# Changing a minibinder against a bacterial phosphotyrosine protein phosphatase I domain-containing protein

Target sequence: MPKPKVLFICLGNSCRSIMAEAIARHRCGDRWEAASAGLSPLGFVAPETLVVLAEMGVNPAGLHSKGLRAFDLTEFHLLVNLTDQALQGRIPDSAVKVLQRPVLDPYGCSLEVYRRSRDAITRVIIRELCREEESGP

Starting binder: NRKIYKEISELFNELYEEAIKMGFSSEELFPLLVYLAEAYSEAKKNPKKGLETIEDFVKKFYEKTKSSPKKQEVLKEVLQ

Folding the sequences together gives this model.
Amino acid sequence: MPKPKVLFICLGNSCRSIMAEAIARHRCGDRWEAASAGLSPLGFVAPETLVVLAEMGVNPAGLHSKGLRAFDLTEFHLLVNLTDQALQGRIPDSAVKVLQRPVLDPYGCSLEVYRRSRDAITRVIIRELCREEESGP
Amino acid sequence: NRKIYKEISELFNELYEEAIKMGFSSEELFPLLVYLAEAYSEAKKNPKKGLETIEDFVKKFYEKTKSSPKKQEVLKEVLQ
């Protein structure tokens, strides 16, 4: 059975959604296929993003900044919006479950703000994707 | 500052991808990432100098990978 796919969305796909893709791959990659995108992609991954992922032993290799246009959104079982912006008009109305989980945008801030966002994202991923459910027999 | 920030990120991403291709693990590369965080903090104070520092580091890494038969020796010399 192919794994369900989740798309993490932030503004620039340079910080928050990159963190989320990498962390989800690390923690729940056996259960989920993770990807990320930006509403207005910056075109690069912020160095601080790589640093704070490395601090927790998470490898961000192969991640890059891209927009929603890089994906067929109908392939995803879940979208997680890490911004406080509505996605209305940016995604198909009909097919995809969307979770609203805003996380502080660390771009242009200190490394400590990046750490706070990383930790918040980790909590979202554990709660929403990695929790054991009593759905078995 | 966004332009220099992007240049630093691109240099780092290229270096990281090449190191993975060369067989470095993420654990082996962690000291490199710590060094980069320190250099990036310096770049915030003086962006042109910071970019030059990161560029020089990347150049040293590539030169040592060409001249050294062992990847652990490369990291040791680059991180001195």

All structures and effects on binding described here came from computer prediction, not from experiments.

## Design 1

Y5E + F12L + L33V altered both of the binder's first two helices. The old residues had no assignable contacts, because the starting design, the first parent, had no reliable placement on the target. The combination was computed to be unfavorable. It too lacked a dependable pose, so contacts could not explain the decline.

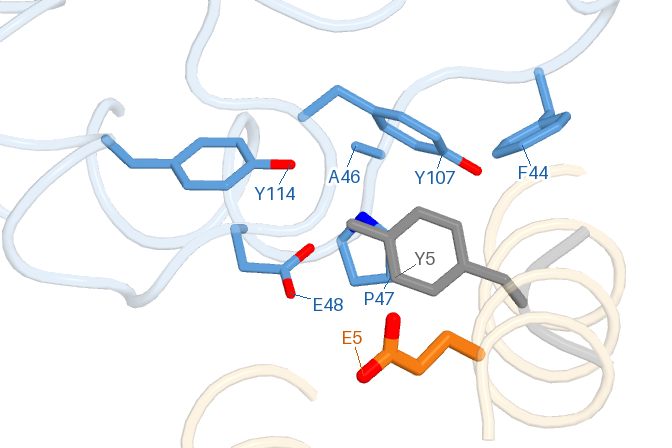
Y5E near target F44, E48 and Y107, with the old side chain gray, the new one orange and target residues blue. Throughout, dashed lines are the polar contacts of just the one model drawn; the discussion ignores those that don't recur across predictions.

## Design 2

F12Q alone replaced an aromatic ring in helix 1, still without known partners, with a polar amide. This was computed to be unfavorable, and the binder remained unplaced.

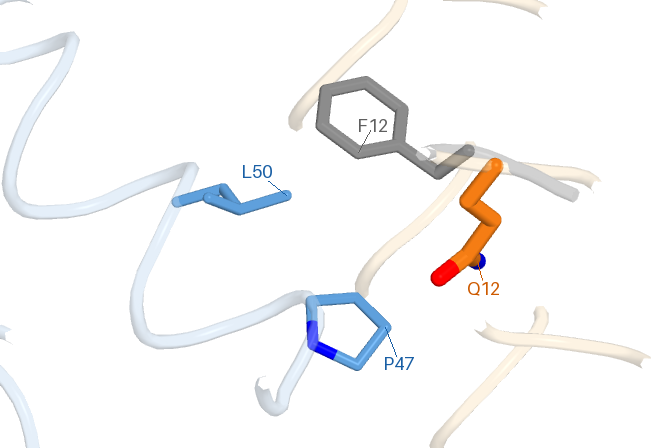
F12Q with target P47 and L50.

## Design 3

K6L + F30M + L33F removed a charge from helix 1 and exchanged hydrophobic residues in helix 2, all without established contacts. The computed effect was unfavorable, with no trustworthy pose to interpret.

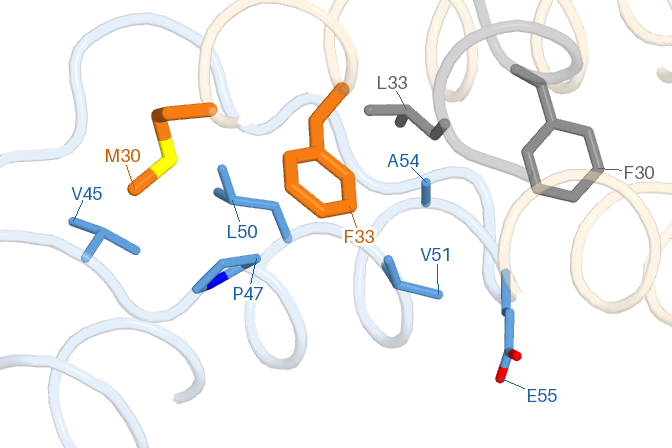
L33F and F30M with target L50, V51, A54 and E55.

## Design 4

K6E reversed a charge in helix 1 of the unplaced parent. It was computed to be unfavorable, and the binding mode stayed uncertain.

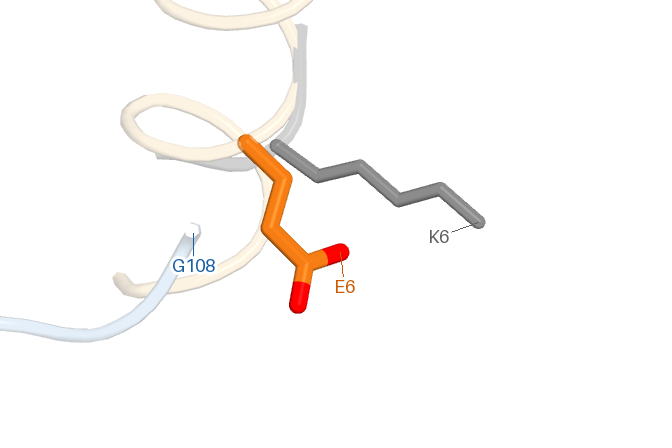
K6E near target G108, with the old binder superimposed on the new pose.

## Design 5

E10L replaced a helix 1 glutamate, which had no defined partner, with leucine. The change was computed to be strongly favorable, and this design became the parent. A credible pose emerged, with binder L10 against F44 in a target loop. Offering that ring a hydrocarbon neighbor instead of a charge probably helped settle the binder.

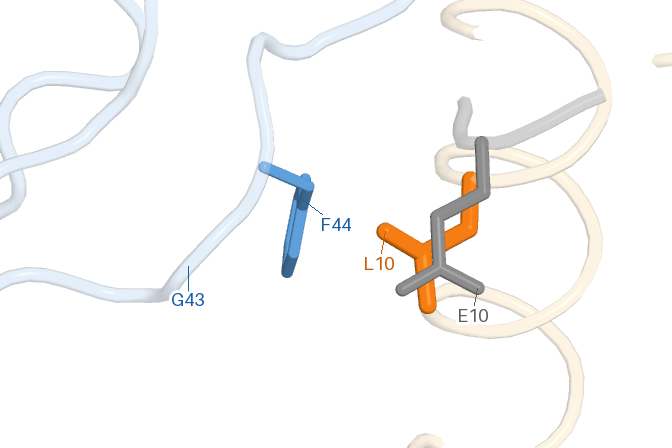
E10L with target G43 and F44.

## Design 6

I20L + A37S + Y40R changed I20 in helix 1, which rested on target A61, and A37 and Y40 in helix 2, which grazed target V51 and lay against target E48, respectively. The set was computed to be unfavorable.

L20 kept its contact, S37 brushed target E48, V51 and L111, and R40 met target P47 and formed a salt bridge with E48. Binder Y16, however, lost target A61. The new charge pair evidently did not offset the set's costs.

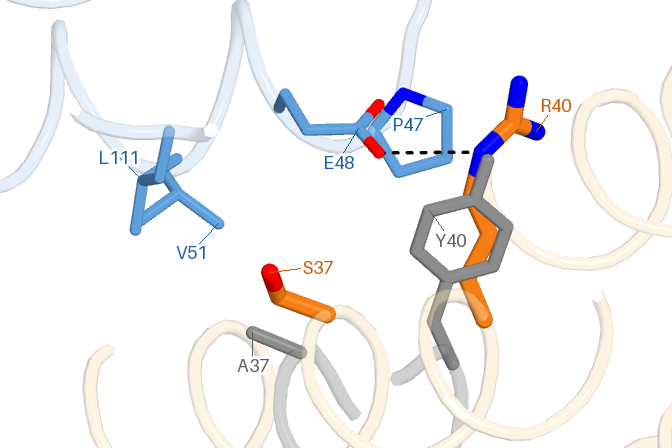
Y40R and A37S with target P47, E48, V51 and L111.

## Design 7

Next came Y5L + N13S + S26R. Binder Y5 had contacted target F44 and Y107 and hydrogen-bonded to E48. N13 had lain against target V45, hydrogen-bonding to its backbone, while S26 in helix 2 skimmed target G57 and N59.

The result was computed to be strongly unfavorable, and the pose became unreliable. Removing the hydrogen-bonding groups of Y5 and N13 was a plausible cause, though no single change could be blamed.

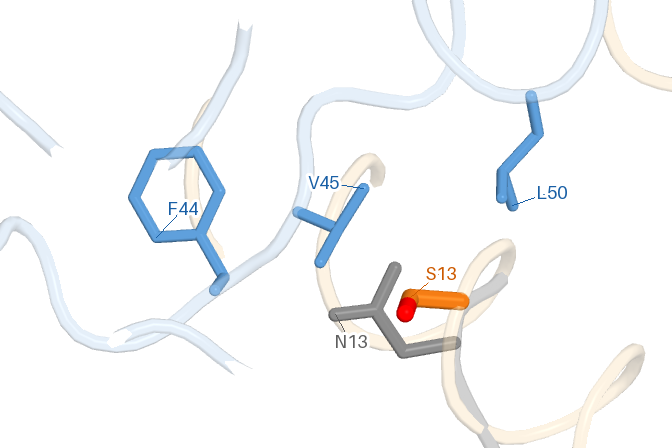
N13S near target F44, V45 and L50, with the variant superimposed on the earlier pose.

## Design 8

In E17T + L33M + A37G, the original E17 in helix 1 touched target A61 and hydrogen-bonded to the G62 backbone. Binder L33 lightly met target L50, V51 and A54, and A37 grazed V51.

These changes were computed to be highly unfavorable, leaving no dependable pose. Threonine may have been too short to reach the loop, and glycine may have loosened helix 2.

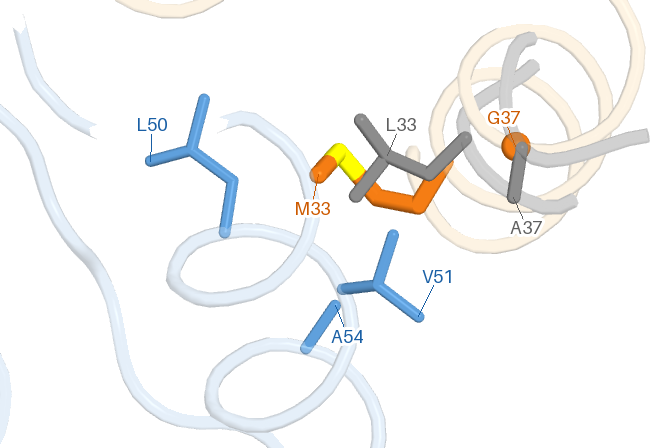
L33M and A37G with target L50, V51 and A54.

## Design 9

F12L + Y16Q + L33H replaced the lightly engaged L33 and two helix 1 rings. F12 had covered target P47 and L50, while Y16 had contacted target L50, P60 and A61 and hydrogen-bonded to N59.

The computed effect was strongly unfavorable, and the binder lost its clear placement. Glutamine and histidine probably suited this largely nonpolar patch poorly.

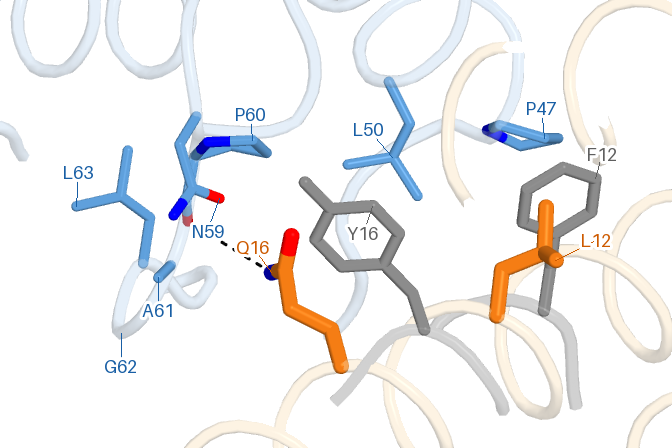
Y16Q and F12L with target P47, L50, N59, P60 and A61.

## Design 10

S9D + F12Y + L33F revisited F12 and L33 and changed S9, which sat against target F44 and P47 from helix 1. Together they were computed to be unfavorable.

The pose shifted. D9 touched target F44 and hydrogen-bonded to the V45 backbone, Y12 bonded to the target P60 backbone, and F33 met target P60 and A61. Despite further gains elsewhere, binder L10 lost F44 and N13 lost V45, suggesting that the earlier arrangement was worth more.

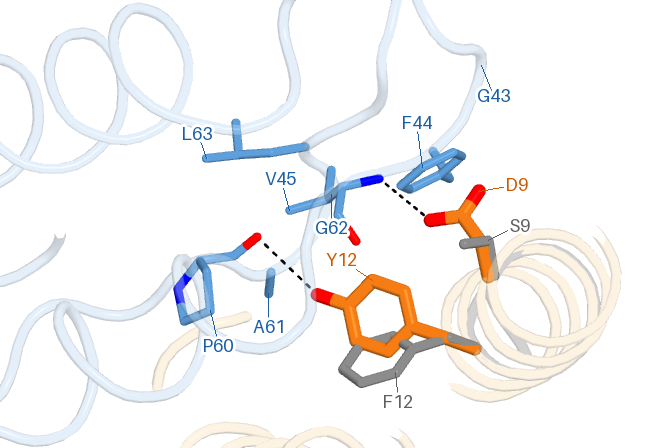
S9D and F12Y near target F44, V45 and P60, with the old binder superimposed on the new pose.

## Design 11

N13Y alone replaced the asparagine that hydrogen-bonded to the backbone of target V45. It was computed to be strongly unfavorable, and no convincing pose survived. A compact amide can pair with an exposed backbone at close range, where tyrosine was probably too bulky.

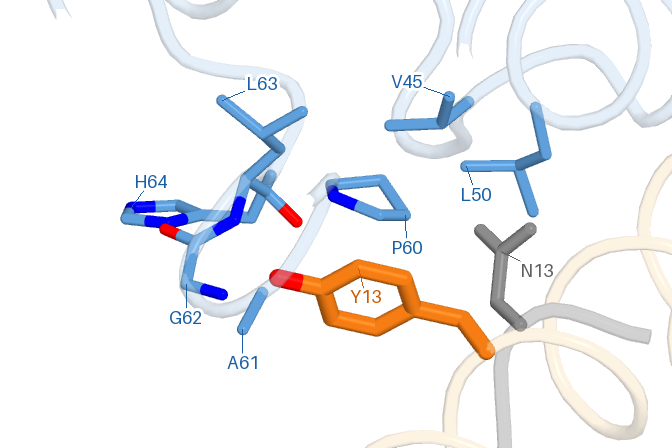
N13Y with target V45, L50 and P60.

## Design 12

K6R + S26Q + Y40L changed binder residues that lay on target F44, skimmed G57 and N59, and rested on E48, respectively. This set was computed to be favorable and supplied the next parent.

R6 kept F44 and hydrogen-bonded to the backbone of target L42. Q26 reached target A54 and N59 and bonded to the V58 backbone. L40 covered target P47 and E48, while binder K44 gained a salt bridge to E48. Longer reach at 6 and 26 may have helped, but the contributions were not separable.

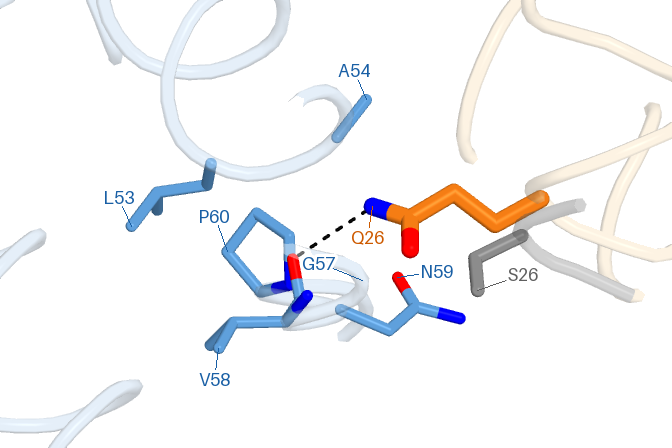
S26Q with target A54, V58 and N59.

## Design 13

R6Y + S9F + Q26F put aromatic rings in place of R6 and Q26, which bonded to the target's L42 and V58 backbones, and S9, which faced target F44 and P47. The outcome was computed to be very unfavorable, with no reliable pose. Crowding at position 9 was one possible reason.

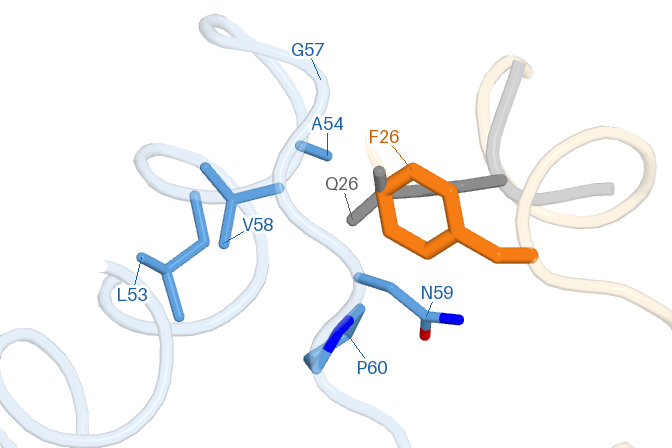
Q26F with target A54, V58 and N59.

## Design 14

E17Q + Q26T + F30Y altered E17, beside target A61 and G62; Q26, beside target A54, V58 and N59; and F30 in helix 2, on target A54 and E55. The trio was computed to be unfavorable.

Q17 bonded to the target L63 backbone instead, T26 touched only target G57, and Y30 kept the old contacts. Binder Y16 lost target N59 and A61, so a looser hold on this loop probably contributed.

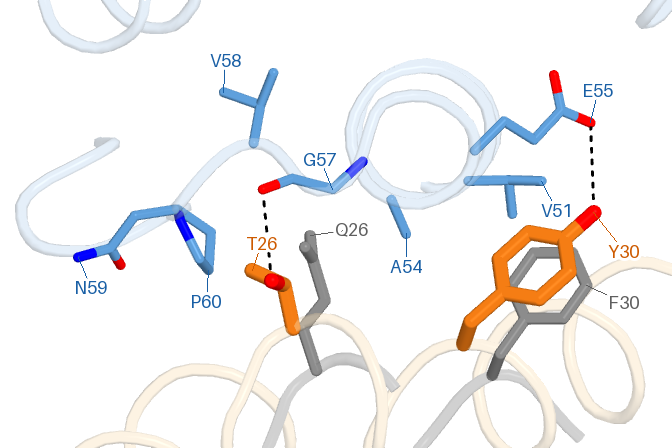
Q26T and F30Y with target A54, E55, G57 and N59.

## Design 15

R6M + Y16L + F30W replaced R6, at target L42 and F44; Y16, at target L50 and N59 through A61; and F30, at target A54 and E55. They were computed to be strongly unfavorable.

M6 retained only F44, L16 retained L50 and P60, and W30 kept both partners. Binder Q26 gained a hydrogen bond to the target G57 backbone but left A54, and E17 lost target A61 and G62. Again, disengagement from that loop may have mattered.

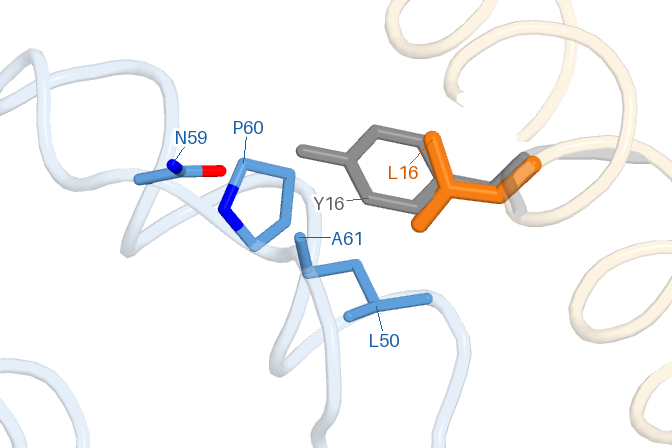
Y16L with target L50, N59, P60 and A61.

## Design 16

Y16V + I20S + L33I changed Y16 again, along with I20, on target A61, and L33, which only brushed target L50, V51 and A54. The combination was computed to be favorable and was carried forward.

V16 sat on target P60 and A61, S20 grazed A61, and I33 settled against target V51, A54 and P60. Binder Y5 gained target P47, although Q26 lost A54 and its V58 bond. Valine may have let helix 2 approach more closely. Unlike L16, it kept A61, and tyrosine's hydrogen bond appeared dispensable.

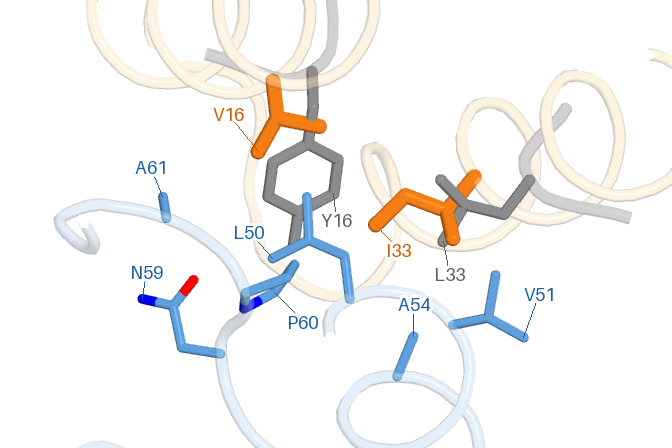
Y16V and L33I with target V51, A54, P60 and A61.

## Design 17

F12N + N13D + L29T changed F12, on target P47 and L50; N13, bonded to target V45; and L29 in helix 2, on target P60. The computed effect was strongly unfavorable, and the pose became uncertain. Aspartate lacks asparagine's hydrogen-bond donor, and the other changes removed nonpolar cover from the prolines, so any could have contributed.

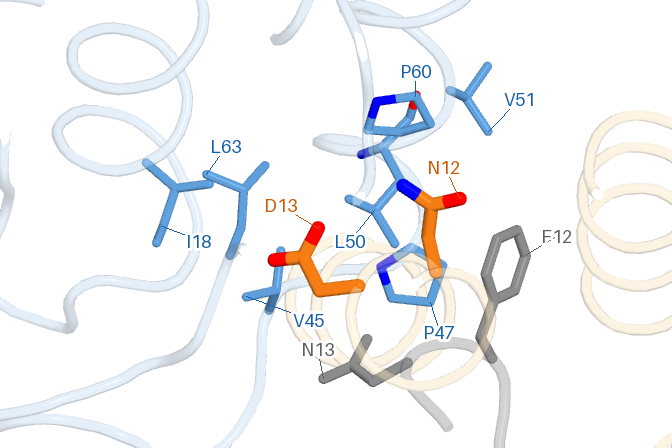
N13D and F12N near target V45, P47 and L50, with the variant superimposed on the earlier pose.

## Design 18

S9A + V34L + N46D changed S9, against target F44 and P47, plus V34 in helix 2 and N46 in a loop, neither of which had a persistent target contact. The set was computed to be favorable and was kept.

A9 held the same partners, L34 reached target A54 and E55, and D46 stayed uninvolved. Binder F30 gained target G57, V58 and P60, while R6 lost its L42 bond and L10 left F44. Alanine's helix preference and leucine's reach plausibly helped.

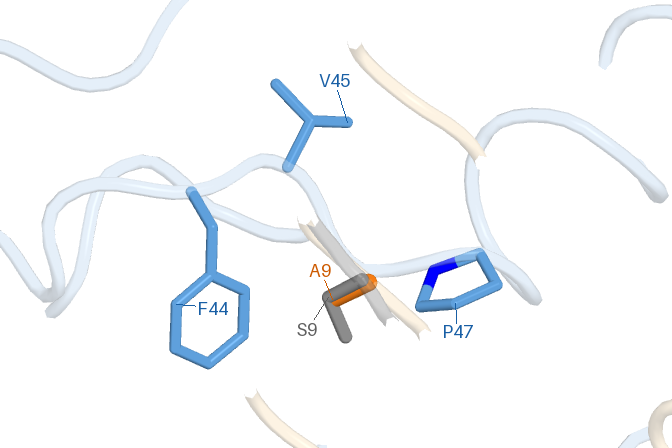
S9A with target F44, V45 and P47.

## The final design and what the target wants

Design 18 was the best overall, computed to be far more favorable than the start, with a confidently predicted interface. It carried K6R + S9A + E10L + Y16V + I20S + S26Q + L33I + V34L + Y40L + N46D.

Final binder: NRKIYREIALLFNELVEEASKMGFSQEELFPLILYLAEALSEAKKDPKKGLETIEDFVKKFYEKTKSSPKKQEVLKEVLQ

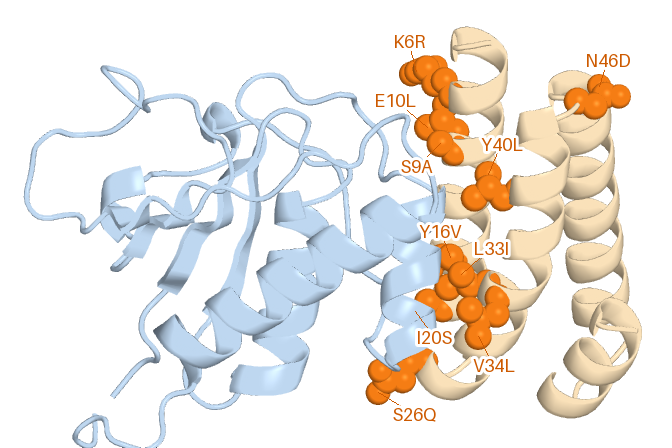
The final complex, with the target pale blue, the binder pale orange and changed side chains as orange spheres.

The predictions favored a mostly nonpolar binder face with a few well-placed polar groups. Around target F44 and P47, that meant Y5, R6, a small residue at 9 and phenylalanine at 12. Leucine at 10 established the pose, although its direct contact did not last. Against target L50, V51, A54 and P60, they favored hydrophobic V16, L29, F30, I33, L34 and A37, with L40 over target P47 and E48.

The polar anchors were binder N13 and E17, bonded to the target's V45 and G62 backbones, and binder Y5 and K44, paired with target E48. Binder Q26 rested on target N59.

The predictions argued most clearly against replacing N13, since every variant there lost its pose. Replacing F12, adding bulk or charge at 9, and introducing polar residues at 16, 29 or 33 also accompanied declines, though that evidence came mostly from combined changes.